# Fitting a nanobody to an EthD domain-containing protein

How does a binder grip a surface made largely of small or nonpolar side chains, with a few acids among them? That is the problem posed by our target, an EthD domain-containing protein from Nocardioides. The site combines helices rich in alanine and glycine with neighboring strands and loops.

Target sequence: MFTVTFVLHEKSGSDRSEALQYWRTTHADVVRRVPGVAHYVQQHALGAPEGEPPFLGVASLSFADEAAFGVAAGSEEFAAAVADVANFADADRLPTAFTEDVVIVG

Starting nanobody: EVQLVESGGGQVETGGSLRLSCQASGSTFDILLMAWFRQRPGKEREFVATIMGIGLLKTYGSSVKGRFTISRDNAKSTVYLQMNSLKPEDTAVYYCYALGLRSYSWGQGTQVTVSS

In silico complex, binder last:
């Protein structure tokens, strides 16, 4: 699996519950339109050992291989999904990495 | 914002070659990837090739793989598409595309016409 992974942060002045709801409903529908997505996982931060959670959550979009990601990456659907992040998360704080899943326990 | 300007289009006979260029300007440090798309007459815009800024990973559409090569120069502000063994089916407007973390941009397009 070839994965693009985003760490999402709360927008200043936004309501966390509303942001998470938008992410799981409206934004999820936007992501569903992206061609070739094999897995899409949202990890919503529930809390932290101390203080506020350091992020809103983590999003992972997985593709069968690099070529499948290349097709998706050039699609308007993927561009729309990336642009939609600003509607519920801080677009200025969006660490991004390309990852490969190494499944140890399935 | 990122602005994209394509060049290098034109008319060529079947079996010929062309090299397209895409010059990016503006806030280019946010660019995640750059790509080429094309729109054939009467068709929807379709994926041609992608080059990713991290690791210079490259991917191609199945109809162009082996014939087209995407690359970038040392300045990293210009992306190229080398098109070899051109076919009439490659006739299209070719668009440069840049995806950043906050926005995306399309070029104006450059016409490629492959005659019999």

Numbering runs sequentially along each chain, with no antibody scheme. All structures and binding effects here are model predictions, and experiments might show otherwise.

At the outset, the binder's framework residues F37 and F47 lie against target G70, V71 and G74, and all three CDR loops touch the site. Each mutant is made from the best design so far, the incumbent, and compared with it.

## L56F

Problem: Our budget covers only mutants that improve binding. Does L56F qualify?

Solution: It doesn't; predicted binding is flat. Neither leucine nor phenylalanine at this CDR2 position keeps a lasting contact with the target, so the ring presumably has nothing to add. L56 stays.

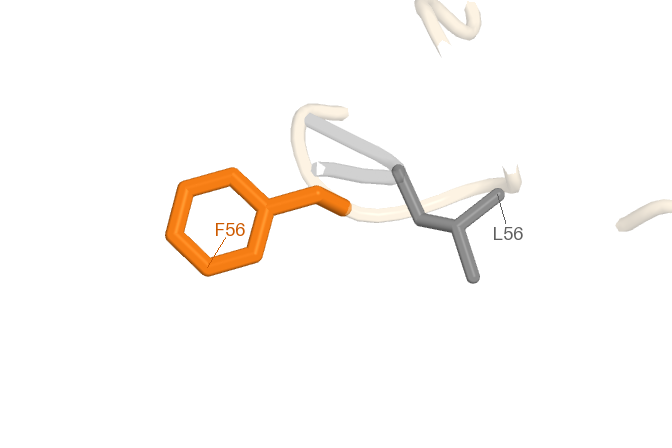
L56F, with the old binder laid onto the new pose, shows the old side chain in gray and the new in orange; target residues, blue in other close-ups, are too distant to draw. Here and below, any dashes link polar atoms that lie close in one sampled model; the text goes by what most predictions agree on, which may be fewer bonds.

## L32S

Problem: Would L32S help or hurt the interaction with the target?

Solution: Hurt, by prediction. In CDR1, L32 rests on the target's strand residue T96, whereas the mutant cannot be placed reliably. Small, polar serine probably gives up useful nonpolar packing.

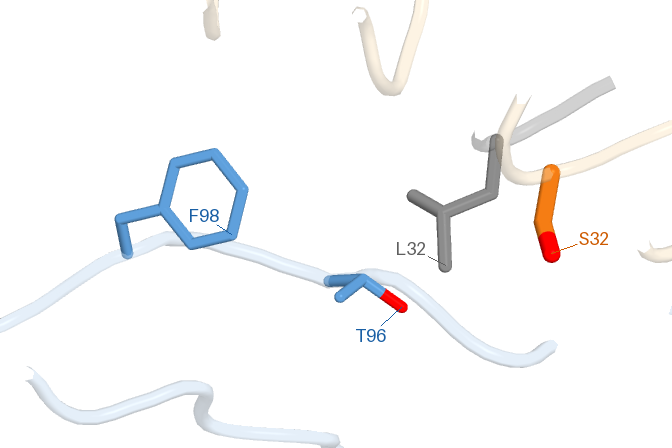
L32S beside target T96 and F98.

## M52V and L57I

Problem: Is binding lower or higher after M52V and L57I?

Solution: Lower, in the model. These CDR2 residues meet target phenylalanines, M52 against F69 and L57 against F2. The mutant's placement is uncertain. Side chains that branch near the backbone may fit those rings less easily, but we cannot blame either change alone.

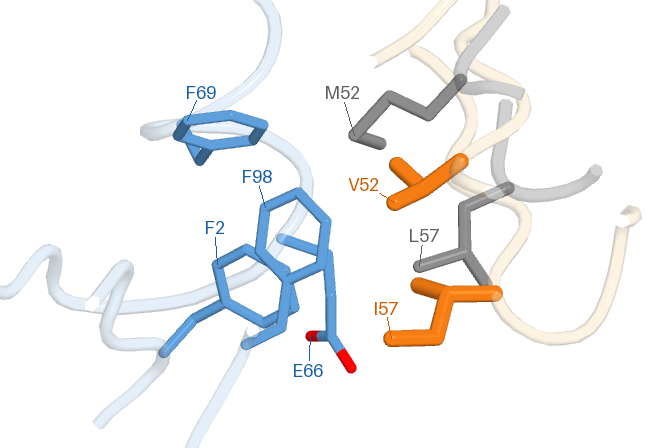
M52V and L57I with target F2, E66, F69 and F98.

## T59D and R102K

Problem: T59D with R102K: keep or toss?

Solution: Toss; computed binding worsens. T59 in CDR2 lies against target E66, and R102 in CDR3 forms a salt bridge with target D92. No dependable arrangement emerges for the mutant. Aspartate may repel E66, lysine may pair less well with D92, or both.

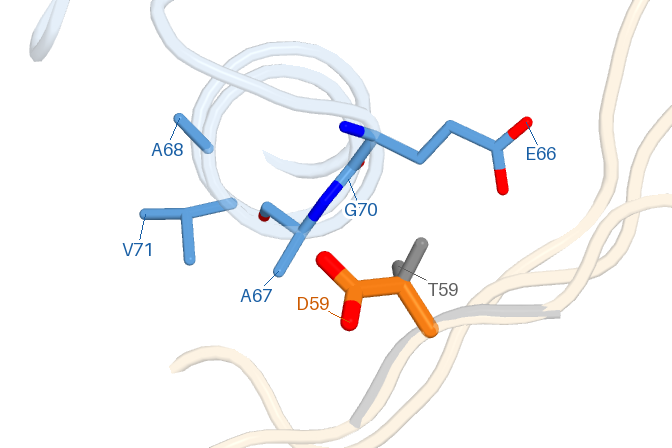
T59D, laid onto the earlier design's pose, near target E66, A67 and G70.

## L33F and T50R

Problem: Would L33F with T50R be a step backward?

Solution: Yes, binding is expected to worsen. L33 in CDR1 sits against target F69 and A73, while T50 in CDR2 grazes target G70. Two larger side chains might crowd this helix, though the mutant's position is too doubtful to confirm that.

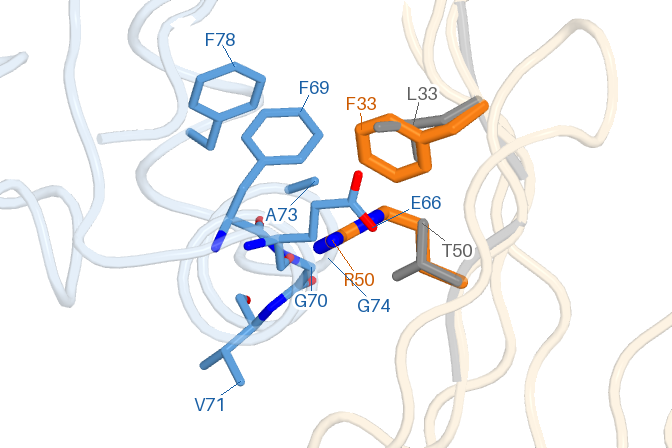
L33F and T50R, laid onto the earlier design's pose, near target F69, G70 and A73.

## Y97R

Problem: Does Y97R earn a place in a budget reserved for better binding?

Solution: It doesn't; predicted binding goes down. Y97 in CDR3 covers target G74, and the mutant finds no convincing fit. Glycine leaves the helix backbone exposed, which plausibly suits a flat ring better than a flexible, charged chain.

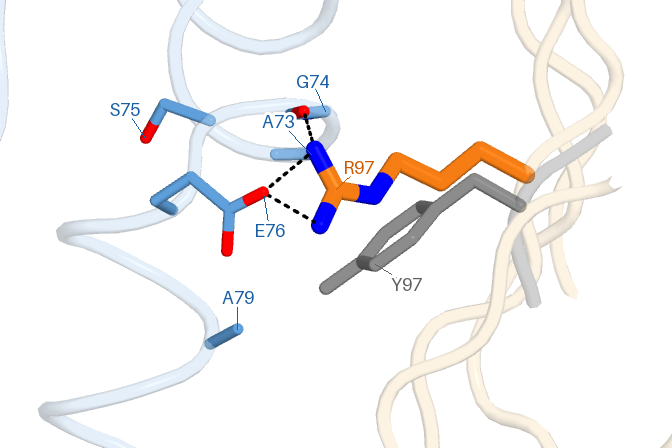
Y97R near target A73, G74 and E76.

## L101R

Problem: Does L101R help or hurt the interaction?

Solution: It helps, the model says. L101 in CDR3 only brushes target V82 and L94, but arginine hydrogen-bonds to the backbone of target A91, in a loop. Its length and hydrogen-bond donors seem to turn a loose contact into a specific one. This mutant becomes the incumbent.

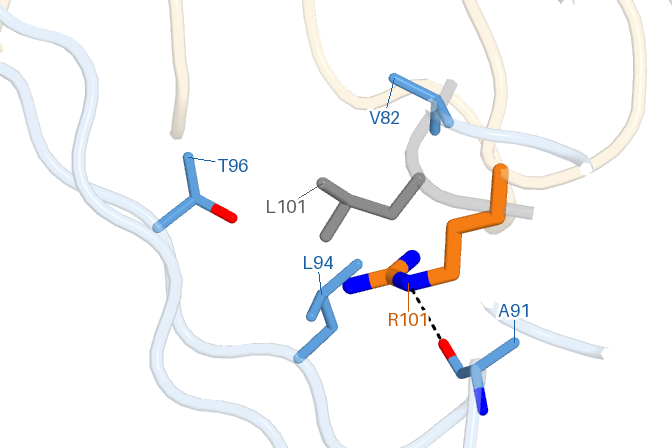
L101R among target V82, A91, L94 and T96.

## Y97M and R101S

Problem: Do Y97M and R101S leave binding lower or higher?

Solution: Lower, as computed. The incumbent's Y97 lies on target A73 and G74 and hydrogen-bonds to the A73 backbone; methionine merely skims both. Serine loses the bond to target A91. Binder Y104 gains a hydrogen bond to the target's G74 backbone, apparently too little compensation.

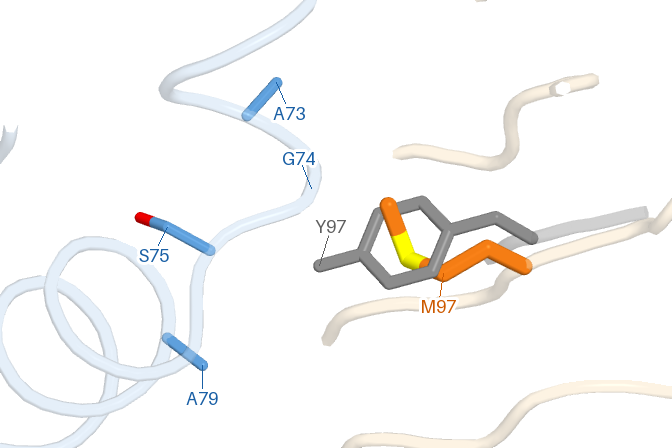
Y97M beside target A73, G74, S75 and A79.

## L33I

Problem: L33I: keep or toss, binding-wise?

Solution: Toss; modelled binding worsens. The incumbent's L33 lightly touches target F69 and A73, and isoleucine retains only the touch on F69. Branching may matter here, although such faint contacts explain little.

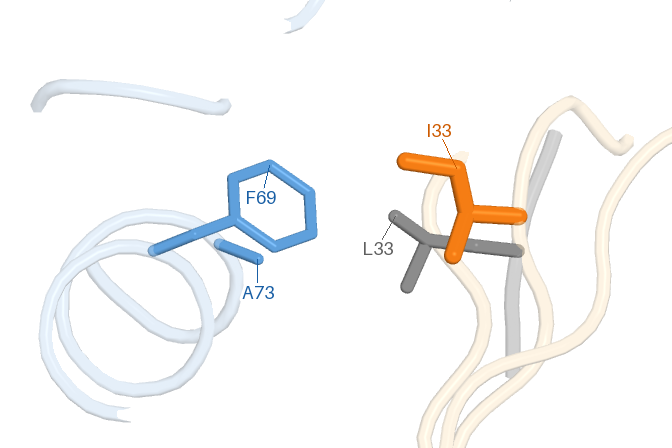
L33I beside target F69 and A73.

## L57I and L99F

Problem: Would L57I with L99F set this binder back?

Solution: Yes, predicted binding worsens sharply. Binder L57 now leans on target F98, and L99 in CDR3 nestles against the target's helical F78 and A79. The mutant has no trustworthy placement. Phenylalanine may be too bulky at 99, but L57I also appears in an earlier loss and may contribute.

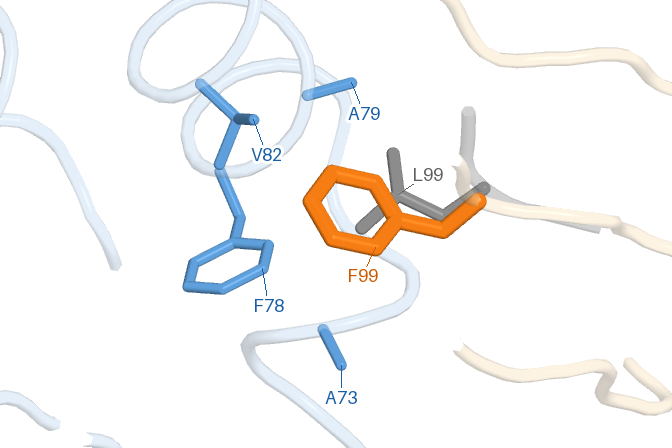
L99F with target A73, F78, A79 and V82.

## I54E

Problem: We can pay only for improved binding. Does I54E qualify?

Solution: It qualifies; predicted binding goes up. Neither residue at this CDR2 position holds a contact with the target, so contacts don't explain the gain. Glutamate may simply suit an exposed spot. I54E joins L101R in the incumbent.

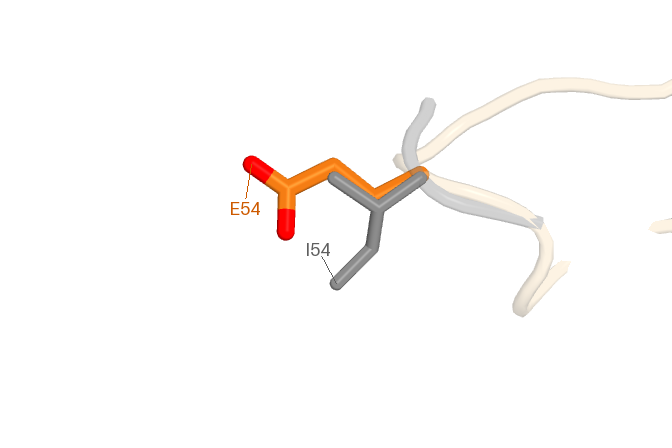
I54E, with no target residue near enough to draw.

## L32Q and R101N

Problem: Would L32Q with R101N help or hurt?

Solution: Hurt, and badly, in the model. Binder L32 brushes target V82 and T96, and glutamine loses even that. Asparagine gives up arginine's bond to target A91, only grazing V82, A83 and A91. Polarity without reach seems insufficient at 101, though either change could drive the loss.

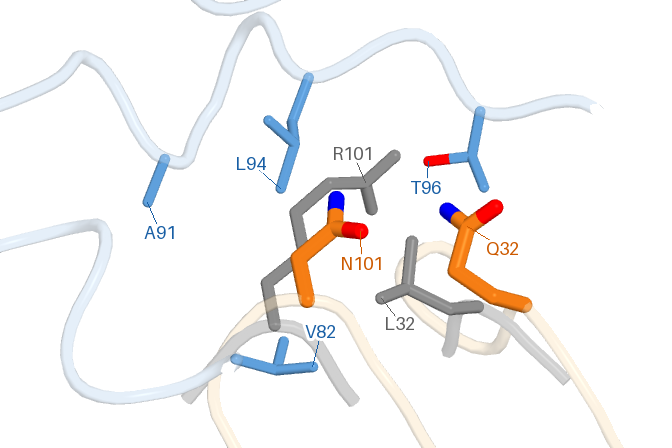
L32Q and R101N with target V82, A91, L94 and T96.

## R101I and R102Y

Problem: Is binding lower or higher after R101I and R102Y?

Solution: Far lower, by prediction. Isoleucine still meets target A91, but its side chain cannot hydrogen-bond. Tyrosine trades the salt bridge with target D92 for glancing contacts with A86, A91 and D92. This target loop appears to want polar partners.

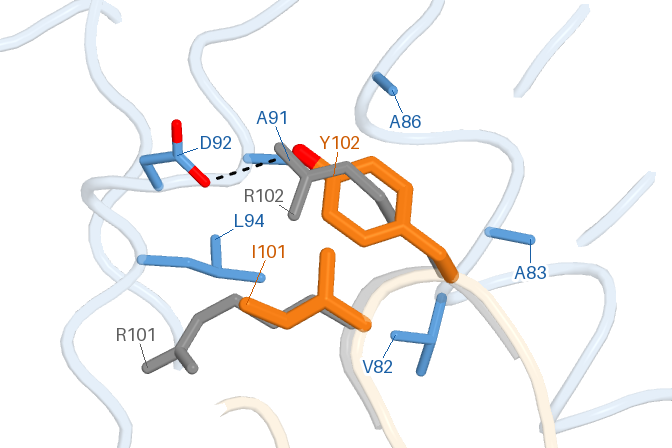
R101I and R102Y near target A86, A91 and D92.

## T59F

Problem: Should we keep or toss T59F?

Solution: Toss it; computed binding worsens. Threonine contacts target F2 and E66, and phenylalanine adds F98. Elsewhere, binder Y104 gains target E76, but binder M52 loses target T96. The ring may disturb its neighbors, so added contact need not mean a better fit.

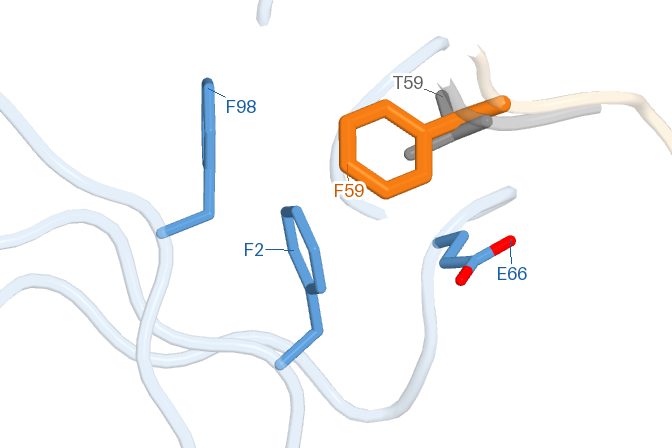
T59F with target F2, E66 and F98.

## R102W

Problem: Would R102W be a step backward?

Solution: Yes, a large one for predicted binding. Tryptophan cannot replace arginine's salt bridge to target D92, and the model no longer settles on a clear complex. As a lone change, this is good evidence that arginine matters here, probably through that charge pair.

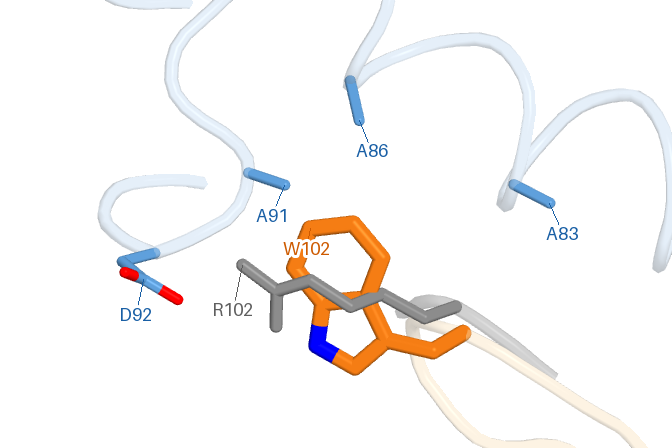
R102W near target A83, A86, A91 and D92.

## L57Y

Problem: If only gains in binding get funded, does L57Y qualify?

Solution: It doesn't; modelled binding is about level. Leucine contacts target F98, while tyrosine spans both F2 and F98. These strand residues seem to accept a ring without rewarding it. The incumbent keeps L57.

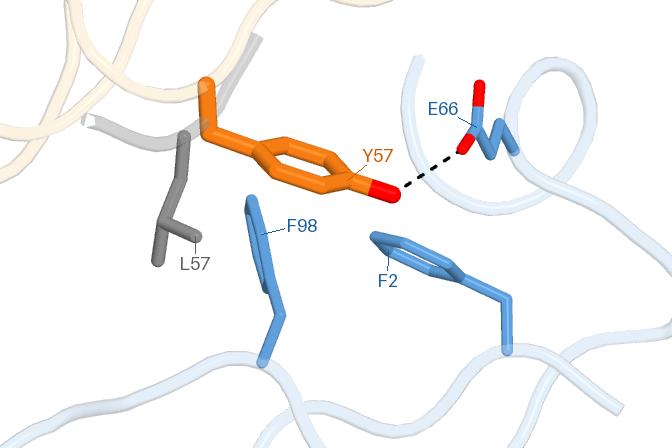
L57Y with target F2, E66 and F98.

## L32F and T59R

Problem: Do L32F and T59R help or hurt?

Solution: They hurt predicted binding greatly. Binder F32 presses on target F6, V82 and T96, where leucine makes only light contact. Binder R59 adds target F98 to F2 and E66, but forms no salt bridge with E66. Meanwhile, framework F47 loses target A67. The added bulk may shift the binder, though contacts hardly explain so large a drop.

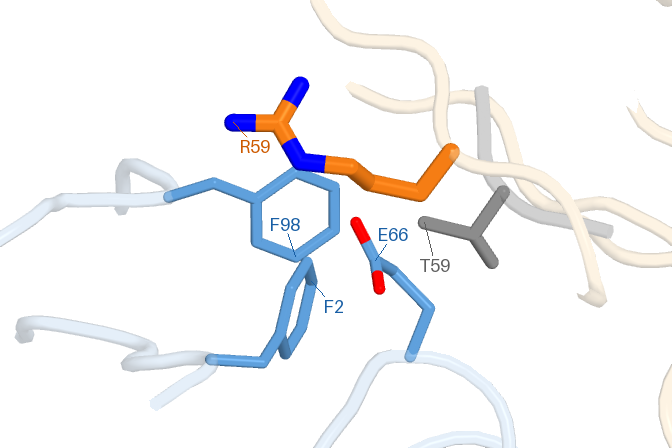
T59R with target F2, E66 and F98.

## L57Y and Y104R

Problem: Is binding lower or higher with L57Y and Y104R together?

Solution: Higher, the model predicts. In CDR3, Y104 rests on target A79; arginine keeps that contact and adds packing and a salt bridge with the target's helical E76. Binder Y57 again spans target F2 and F98. Since L57Y alone is neutral, Y104R probably supplies the gain. An unfavorable approach of binder D30 to target D92 also disappears, but it does so with L57Y alone too. Both changes enter the incumbent.

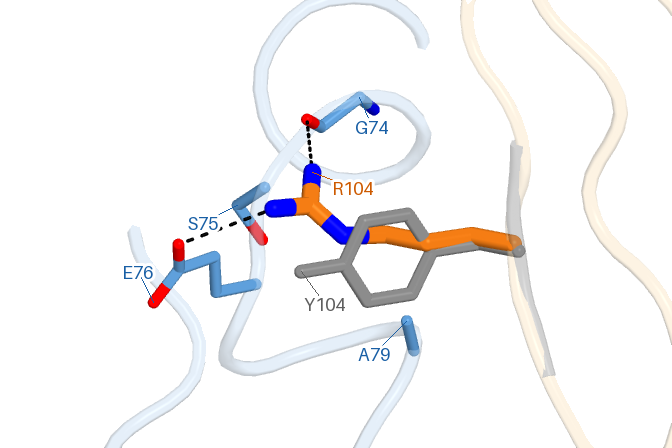
Y104R beside target G74, S75, E76 and A79.

## Y97R in the new incumbent

Problem: Y97R in this setting: keep or toss?

Solution: Toss; computed binding is far worse. Arginine preserves the hydrogen bond to the target's A73 backbone and the contact with G74, but loses tyrosine's packing on A73. Binder F37, M52 and T59 also lose target G70, A97 and F98, respectively. The ring may help seat the whole interface.

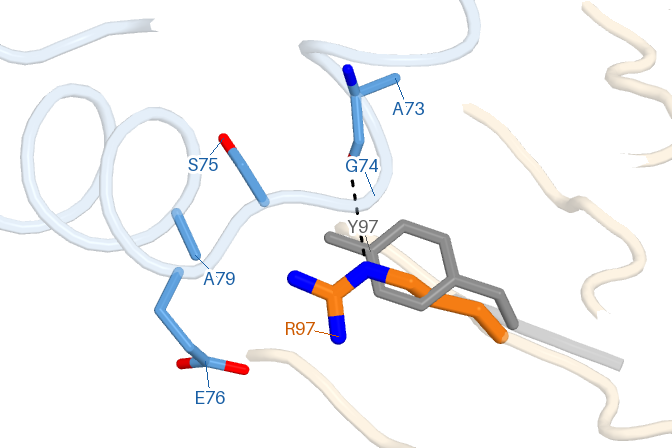
Y97R near target A73, G74, E76 and A79.

## What this target wants

The best design carries I54E, L57Y, L101R and Y104R. Its predicted binding is far better than that of the starting nanobody, with moderate confidence in the modelled interface.

Final nanobody: EVQLVESGGGQVETGGSLRLSCQASGSTFDILLMAWFRQRPGKEREFVATIMGEGLYKTYGSSVKGRFTISRDNAKSTVYLQMNSLKPEDTAVYYCYALGRRSRSWGQGTQVTVSS

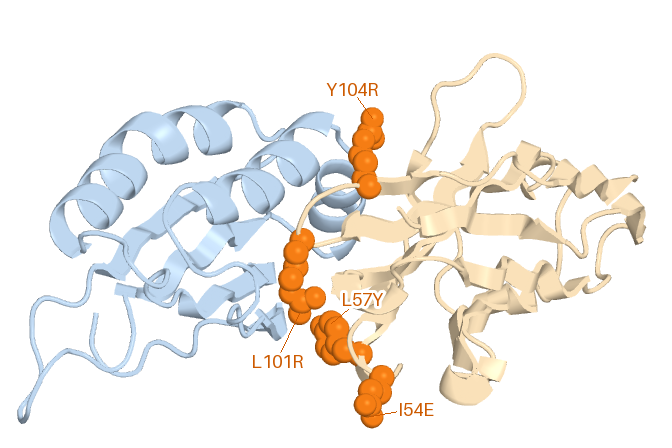
The final complex, with the target pale blue, the binder pale orange and side chains that differ from the start as orange spheres.

The predictions favor long, positive side chains in the binder's CDR3, each with a specific partner: R101 for the backbone of target A91, R102 for target D92, and R104 for target E76. Arginine is not welcome everywhere, however. At binder position 97, tyrosine suits target A73 and G74 better than arginine or methionine does.

They also favor preserving the nonpolar fit against the target's helices: binder L33 on F69, L99 on F78 and A79, and framework F37, F47 and W106 around G70 and G74. Facing the target's strands, the preferred binder residues are L32, M52, a compact T59, and either leucine or tyrosine at 57. Glutamate is favored at 54 despite making no steady contact.

By these predictions, avoid replacing the CDR3 arginines with short or uncharged residues, removing the ring at 97, or adding bulk at 59. Larger residues at 32, 33, 50 and 99 are also suspect, though each is tested only alongside another change.